# Side-chain swaps in a nanobody against a virulence factor domain-containing protein

The target is a virulence factor domain-containing protein, or possibly one domain of it. Its site combines helices, strands and a loop, with hydrophobic side chains lying among charged ones.

Target sequence: MAEVTVVFWRDIPAQVIVGKGRRGAKVQLTERFEQAIDRCAMKIGAKDADAYLAEWRKAPPYEAEGEQEDVARREAARLEAEYDTERLKALIASDGWAKA

Starting nanobody: QVQLQESGGGLVQPGGSLRLSCAASGFTYHFSIMSWVRQAPGEGREWVSGIITGGGKTDYADSVKGRFTIARDNVKNTLYLLMDSLKSDDTAVYYCAKTFLPSAFFDKSEYDSWGQGTQVTVSS

A model of the two together, with the target as the first chain:
């Protein structure tokens, strides 16, 4: 079993981390996620670096079966599929938050 | 594509000054984290300074505080490192680095793009 942590800015995912410390496997999601986060931060007028940084969070970790590198790639692929273009547009429209 | 190109290195005497430049292109410019990282011969990489491009928040390694200044020109999309009071211990290859993730600013451990480096040599 491998421990998976997903890193978010508000409700937009950015990175998958599998394992602990510097030797864990990490997969950064593709550039469209960075672009979505940047667009949200620009939209809300984040001139304050501290306010922007405070929105970064690690989701509660979960367990997945497999080797760290394979799990990291698999979970990243799942997030890429789940957060399609329309879902990212909706998140940008809601200032980075999923609907309540 | 992210492209980072350093320039401005050279040979300088102790107590001297240099200004390093990093021309940057191919990425979202507002909330990237950009840093200077150096590597002396036979040593690991050492984070020197970082800036959050959208807010102008800066930080420095203790070894360079008061001597080095990081700055960004948003019009030219260029990162600078102004180095004053240089010491022999500052001899290294200096790399410009970019990351989107905030951990590089707080724990200084990870960058997703690197320049080719520019050599700074401080010797008499």
């Amino acid at each position: 079993m491998a421990e998976v942590t997903v890193v978010f800015w508000r409700d937009i995912p950015a990175q998958v981390i599998v394992g602990k410390g510097r030797r864990g496997a990490k997969v950064q999601l593709t550039e469209r996620f960075e672009q979505a986060i940047d667009r949200c931060a620009m939209k809300i007028g984040a001139k304050d670096a501290d306010a922007y940084l405070a929105e970064w969070r690690k989701a509660p970790p979960y367990e997945a079966e497999g080797e760290q590198e394979d799990v990291a790639r698999r979970e990243a692929a799942r997030l890429e599929a789940e957060y399609d273009t329309e879902r990212l547009k909706a998140l940008i429209a809601s200032d980075g938050w999923a609907k309540a | 594509q992210v492209q980072l190109q350093e320039s401005g290195g050279g040979l300088v005497q102790p107590g001297g000054s240099l200004r390093l430049s990093c021309a940057a292109s191919g990425f979202t410019y507002h909330f990237s984290i950009m840093s200077w990282v150096r590597q002396a011969p036979g040593e690991g990489r050492e984070w020197v300074s970082g800036i959050i491009t959208g807010g102008g928040k800066t930080d420095y390694a203790d070894s360079v505080k008061g001597r080095f200044t990081i700055a960004r020109d948003n019009v030219k999309n260029t990162l600078y490192l102004l180095m004053d009071s240089l010491k022999s211990d500052d001899t290294a290859v200096y790399y410009c680095a970019k990351t989107f993730l905030p951990s590089a600013f707080f724990d200084k451990s990870e960058y997703d793009s690197w320049g080719q480096g520019t050599q700074v040599t401080v010797s008499s």

Residues are numbered sequentially along each chain, not by an antibody convention. Initially, the binder's CDR1 loop meets target D38 and M42, CDR2 meets target A49 and L53, and CDR3 covers target W56 and its neighbours.

All structures and binding effects here are a model's plausible guesses, computed rather than measured. Each trial makes swaps in the best design so far and is compared with it.

## Trial 1: G55E/F100K/L101T

What happens when CDR2 gains a glutamate and CDR3 a lysine and a threonine?

Result: G55E/F100K/L101T is predicted to be damaging. Binder F100 originally packs against target A14, E34, I37 and W56, binder L101 meets target Q15 and W56, and binder G55 grazes target K47 and A49. The variant cannot be placed reliably, possibly because it gives up hydrophobic packing.

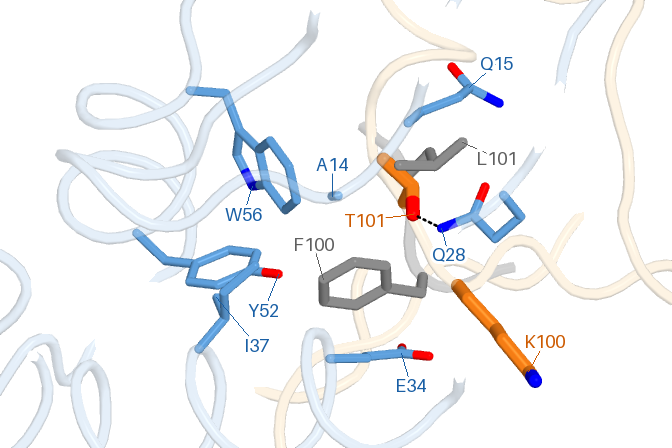
F100K/L101T, with old side chains in gray, new ones in orange, and target residues including Q15, I37 and W56 in blue. Throughout, dashed lines are the polar contacts of just the one model drawn; only those that persist from model to model count as bonds in the text.

## Trial 2: F31Y/E110D/D112E

How does a hydroxyl in CDR1 fare alongside two resized acids in CDR3?

Result: F31Y/E110D/D112E is predicted to be tolerated, without gain, and is not kept. Binder Y31 retains contact with target D38, A41, M42 and Y52, and trades packing on target A46 for a hydrogen bond to its backbone. Binder D110 still pairs with target K26, while binder E112 loses the hydrogen bond to target Q28 and approaches the like-charged target E34. Gains and losses may cancel.

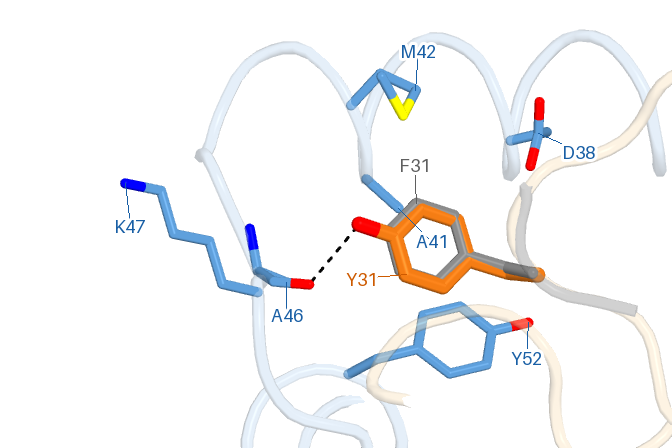
F31Y beside target D38, M42, A46 and Y52.

## Trial 3: P102I

What does isoleucine do in place of the CDR3 proline?

Result: Predicted binding is weaker with P102I. Binder P102 rests on target W56, whereas the variant has no dependable binding geometry. Isoleucine is also hydrophobic, so proline's shape or its restraint of the backbone probably matters.

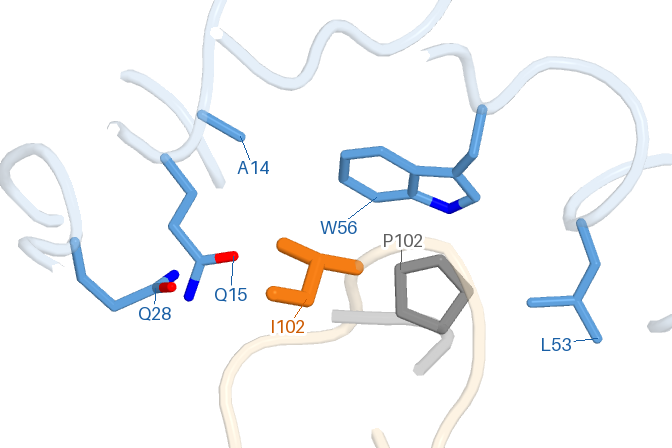
P102I near target L53 and W56.

## Trial 4: F31L/F100P/P102Y

What if CDR1 and CDR3 each lose a phenylalanine while position 102 becomes aromatic?

Result: F31L/F100P/P102Y is predicted to destabilize the complex. It removes the binder F31 ring from target A41, M42, A46 and Y52, and replaces binder F100 and P102, which lie against target W56. No convincing arrangement emerges, and the blame cannot be divided.

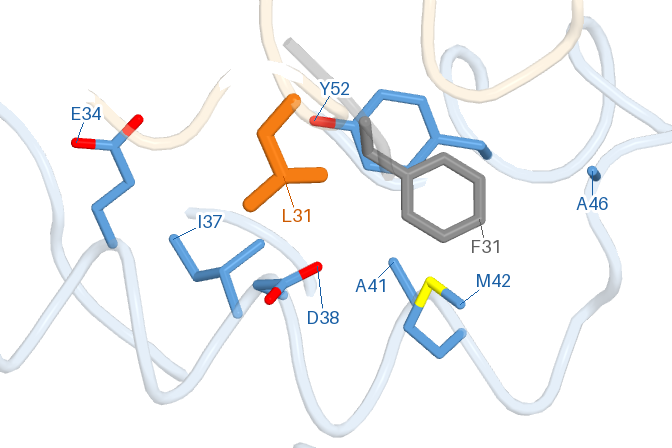
F31L with target A41, M42, A46 and Y52.

## Trial 5: G26L/I52L/F106Y

How do leucines in CDR1 and CDR2 combine with a tyrosine in CDR3?

Result: G26L/I52L/F106Y leaves predicted binding about unchanged and is set aside. Binder L52 keeps target A49 and L53 and adds target Y52, but binder Y106 loses the packing on target L53, perhaps an even trade. Binder position 26 has no lasting contact either way.

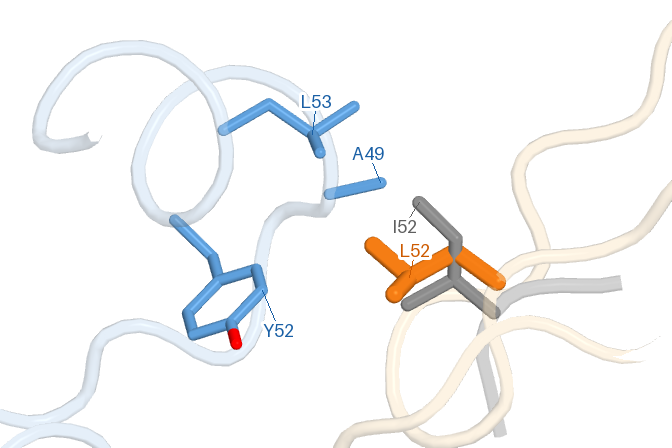
I52L against target A49, Y52 and L53.

## Trial 6: F31K/F100R

What follows when phenylalanines in CDR1 and CDR3 become positively charged residues?

Result: Predicted binding weakens with F31K/F100R, and the binder's position becomes uncertain. Binder F31 lies against target M42 and Y52, and binder F100 against target I37 and W56. Flexible, charged chains probably cover these surfaces poorly, despite the acids nearby.

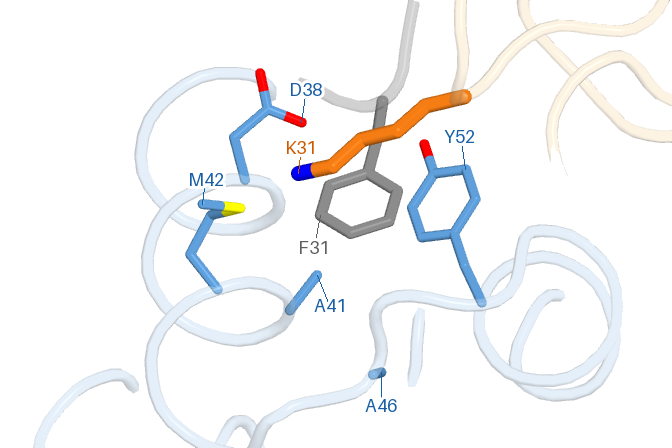
F31K among target D38, M42 and Y52.

## Trial 7: H30N/F31V

How do two smaller side chains perform in CDR1?

Result: H30N/F31V is predicted to be damaging. Before the swaps, binder H30 and the backbone of F31 hydrogen-bond to target D38, and both residues pack on target M42. The variant gives no trustworthy contacts to compare, but shorter side chains may fail to fill this space.

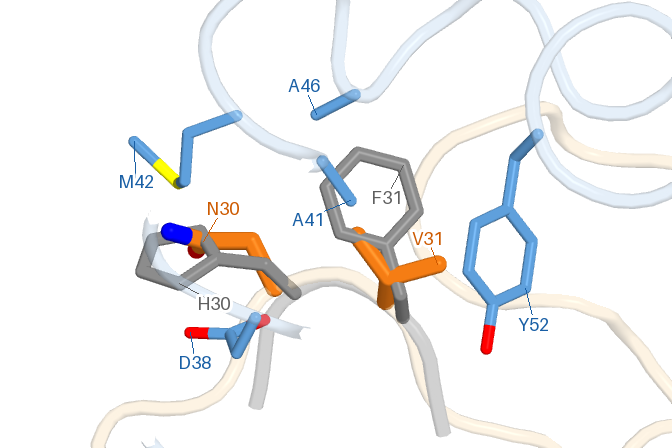
H30N/F31V beside target D38, A41 and M42.

## Trial 8: L101I

Does moving a side-chain branch point in CDR3 matter?

Result: L101I is predicted to be advantageous and joins the best design so far. Binder I101 keeps target Q15 and W56 and adds target A14 and Q28, while binder P102 now also reaches target L53. With size unchanged, branching closer to the backbone appears to fit this strand surface better.

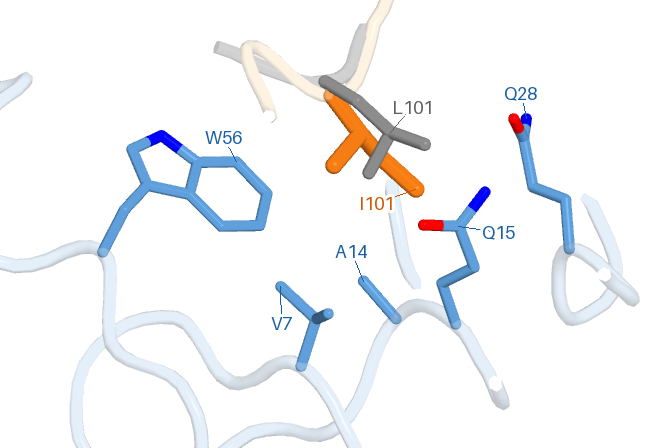
L101I with target A14, Q15, Q28 and W56.

## Trial 9: T58I/A104K

What comes of an isoleucine in CDR2 and a lysine in CDR3?

Result: Predicted binding is stronger with T58I/A104K, and both swaps are carried forward. Neither position touches the target consistently, before or after, so the contacts do not explain the gain.

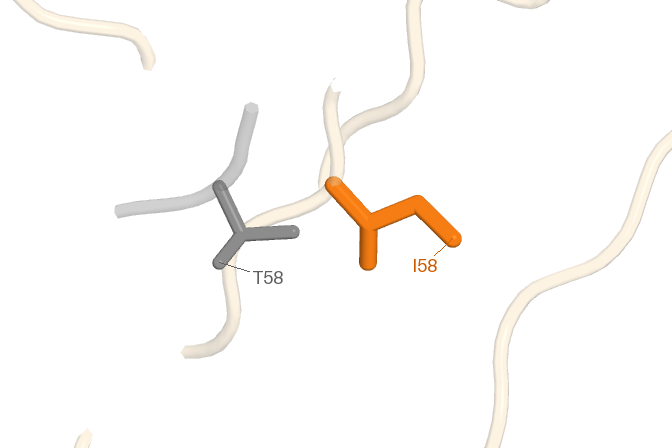
T58I, with no target residue near enough to draw.

## Trial 10: F31R/E110D

How does arginine in CDR1 fare with a shorter acid in CDR3?

Result: F31R/E110D is predicted to be severely damaging. Binder R31 packs on target A41 and Y52 and hydrogen-bonds to the A41 backbone, but loses target D38, M42 and A46. Binder I52 and K57 also stop packing on target A49, as does binder F100 on target A14. Since binder D110 keeps its salt bridge to target K26 and appears in the tolerated trial 2, arginine is the likelier cause.

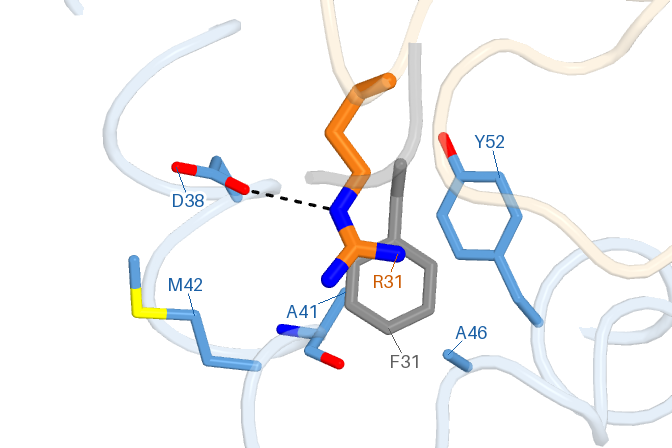
F31R near target D38, A41, M42 and Y52.

## Trial 11: Y29R/G55D/I101W

What do new charges in CDR1 and CDR2 bring alongside a CDR3 tryptophan?

Result: Predicted binding is far weaker with Y29R/G55D/I101W, and no reliable complex emerges. Beforehand, binder Y29 lies along target E31, E34, Q35 and D38, binder G55 brushes target D48, and binder I101 fits against target W56. Lost helix packing, repulsion between acids and crowding by tryptophan are all possible causes.

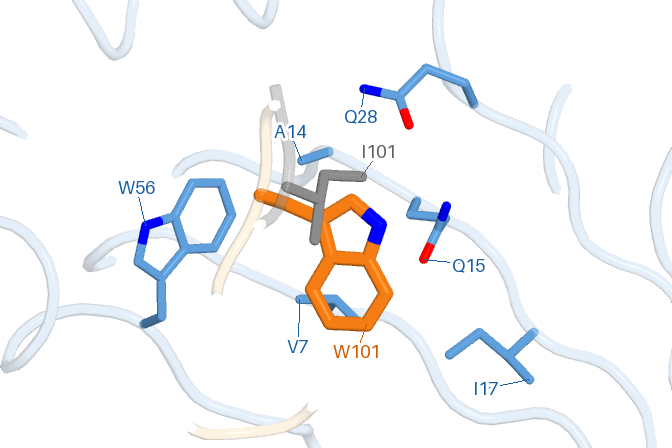
I101W among target V7, A14, Q15 and W56.

## Trial 12: I52L/G55V

What is the effect of leucine and valine together in CDR2?

Result: I52L/G55V is predicted to stabilize the complex and is kept. Binder L52 again adds target Y52, and binder V55 packs on target A49, which glycine only skims. This nonpolar contact seems to outweigh losses elsewhere: binder Y29 gives up its hydrogen bond to target E31 and packing on target Q35, and binder K98 its salt bridge to target E34.

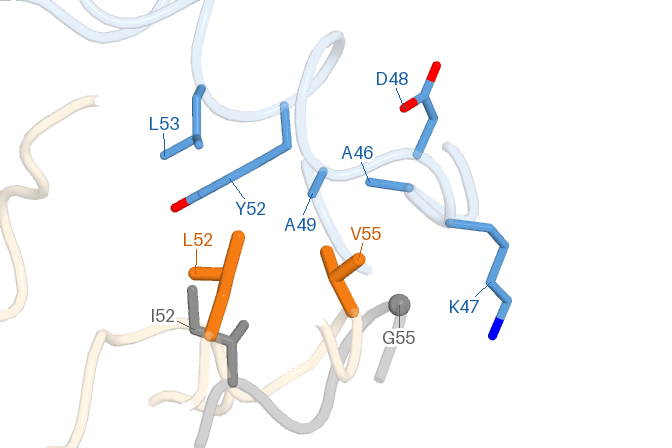
I52L/G55V beside target A49, Y52 and L53.

## Trial 13: H30R/I101L

What if CDR1 takes an arginine while CDR3 returns to leucine?

Result: H30R/I101L is predicted to destabilize the complex greatly. Binder H30 hydrogen-bonds to target D38 and packs on target M42, and binder I101 meets target A14, Q15 and W56; their replacements cannot be located with confidence. Undoing trial 8 probably costs something, but the starting design accommodates leucine, which suggests that arginine also fits poorly.

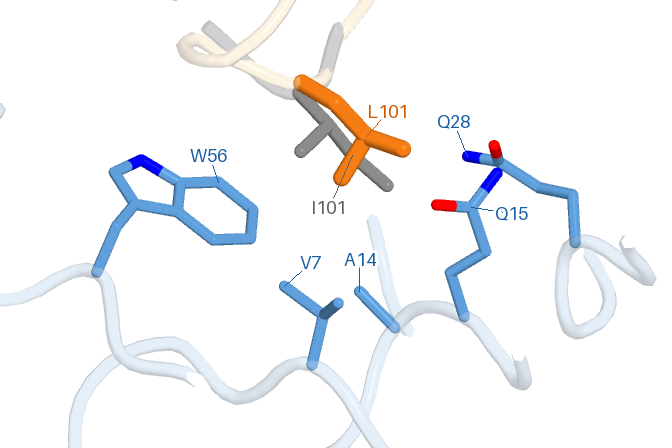
I101L with target A14, Q15 and W56.

## Trial 14: V55G/S103D

How does restoring the CDR2 glycine combine with an aspartate in CDR3?

Result: V55G/S103D gives weaker predicted binding. Packing between binder position 55 and target A49 dwindles to a graze, and binder position 103 loses its faint contact with target L53. Removing valine is a plausible cause, though this trial does not isolate it.

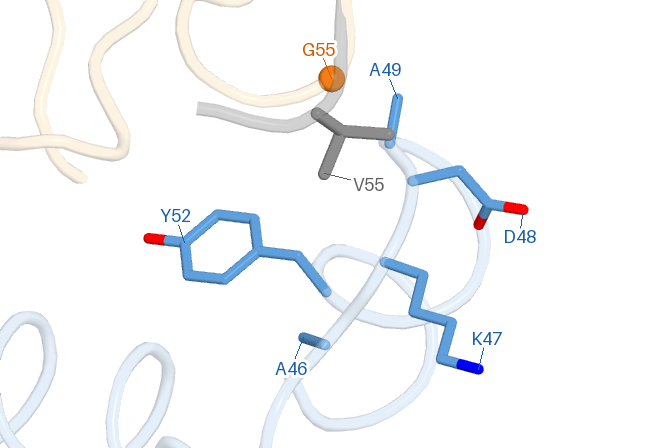
V55G near target D48 and A49.

## Trial 15: S32Y/F105D

What happens when CDR1 gains an aromatic ring and CDR3 trades one for an acid?

Result: S32Y/F105D is predicted to be advantageous and enters the best design so far. Neither position holds a steady target contact in either form. Binder V55 gains packing on target A46, so the effect may be indirect, through loop shape.

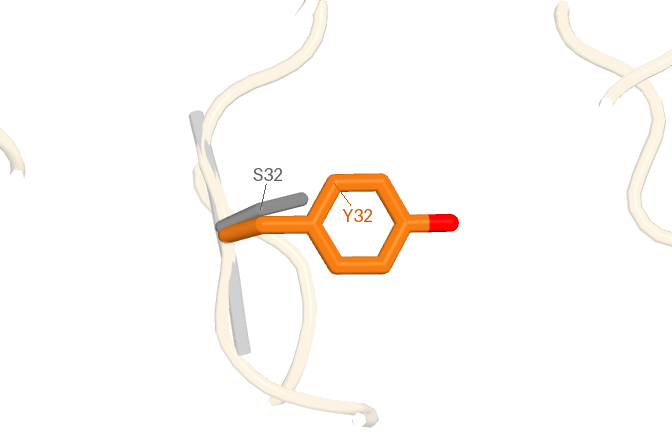
S32Y, with no target residue within drawing range.

## Trial 16: F106L/D107S/S109Q

How does the binder respond to three closely spaced swaps in CDR3?

Result: Predicted binding strengthens with F106L/D107S/S109Q, and all three are retained. Binder F106 no longer contacts the target steadily at this stage, and neither do the other old or new residues. Binder V55 loses its packing on target A46, so the contacts leave the improvement unexplained.

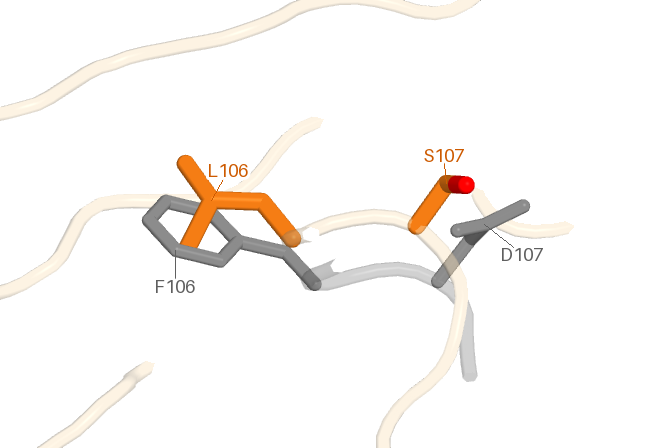
F106L/D107S, with no target residue close enough to show.

## Trial 17: I33V/S103D

What does the aspartate at 103 do when paired with a smaller CDR1 residue?

Result: I33V/S103D is predicted to be tolerated but brings no gain and is not adopted. Binder position 33 stays off the interface, binder position 103 still grazes target L53, and binder L52 loses target A49. This neutral outcome makes V55G the likelier source of the loss in trial 14.

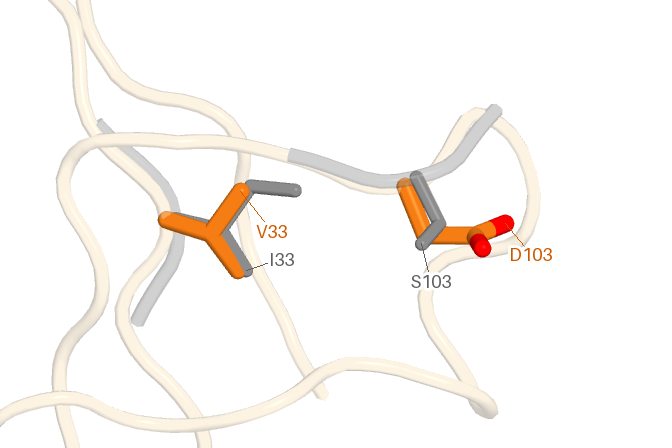
I33V/S103D, with no target residue near enough to appear.

## Trial 18: F31M/F100W/I101T

How does methionine in CDR1 combine with tryptophan and threonine in CDR3?

Result: F31M/F100W/I101T is predicted to be damaging. Binder M31 gains a backbone hydrogen bond to target Y52 but loses target A41 and A46. Binder W100 adds target Q28, while binder T101 keeps target W56 and exchanges target A14 and Q15 for V7. The new contacts apparently fail to repay the lost packing.

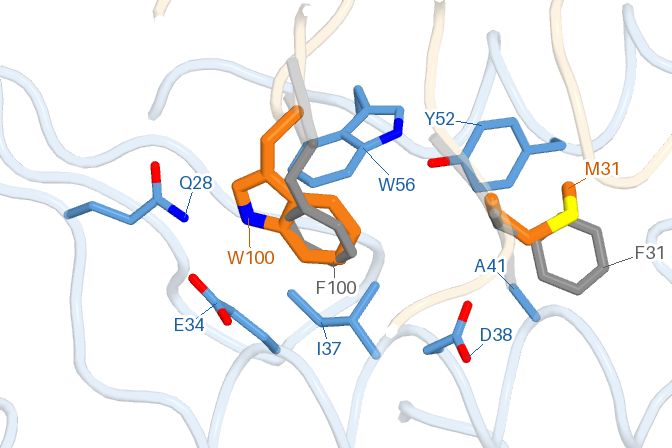
F31M/F100W with target Q28, I37, Y52 and W56.

## Trial 19: K57G

What does removing a lysine side chain from CDR2 do?

Result: K57G is predicted to destabilize the complex. The salt bridge to target D50 disappears and packing on target A49 fades, which probably explains the loss. Elsewhere, binder F31 loses target A46 and binder I101 gains target Q28.

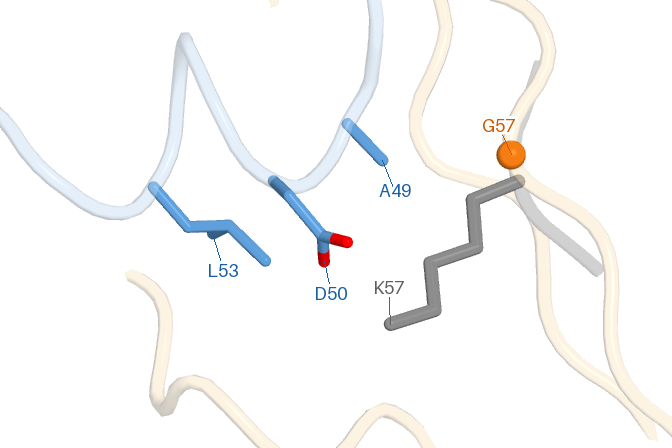
K57G beside target A49, D50 and L53.

## The final design: S32Y/I52L/G55V/T58I/L101I/A104K/F105D/F106L/D107S/S109Q

The overall best design combines the swaps of trials 8, 9, 12, 15 and 16, and its predicted binding is far stronger than at the start. Its interface is modelled with confidence.

Final sequence: QVQLQESGGGLVQPGGSLRLSCAASGFTYHFYIMSWVRQAPGEGREWVSGILTGVGKIDYADSVKGRFTIARDNVKNTLYLLMDSLKSDDTAVYYCAKTFIPSKDLSKQEYDSWGQGTQVTVSS

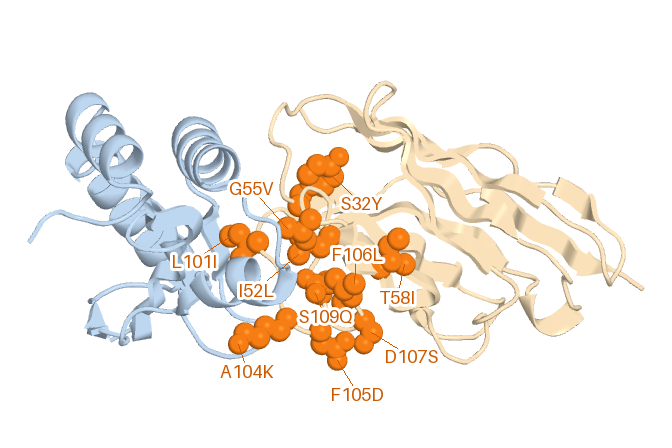
The final complex, with the target in pale blue, the binder in pale orange and side chains that differ from the start as orange spheres.

## What this target wants from a binder

In CDR1, the predictions favor histidine at binder position 30, hydrogen-bonded to target D38, and phenylalanine or tyrosine at 31, against target A41, M42 and Y52. Binder T28 and Y29 extend this contact along the helix.

In CDR2, they favor aliphatic side chains at binder positions 52 and 55, around target A49, and lysine at 57 to pair with target D50.

In CDR3, they favor binder F100, I101 and P102 as a hydrophobic cluster around target W56. Shape counts here, since isoleucine outperforms leucine at 101 but falls short of proline at 102. Either acid at binder position 110 can reach target K26.

Designs that put charge at binder positions 31 or 100, replace H30, or give 101 threonine or tryptophan all have weaker predicted binding, although each carries other swaps too. Nearby target acids are therefore a poor reason to trade a well-packed ring for lysine or arginine. Positions without steady contacts are worth varying, because some predicted gains arise there.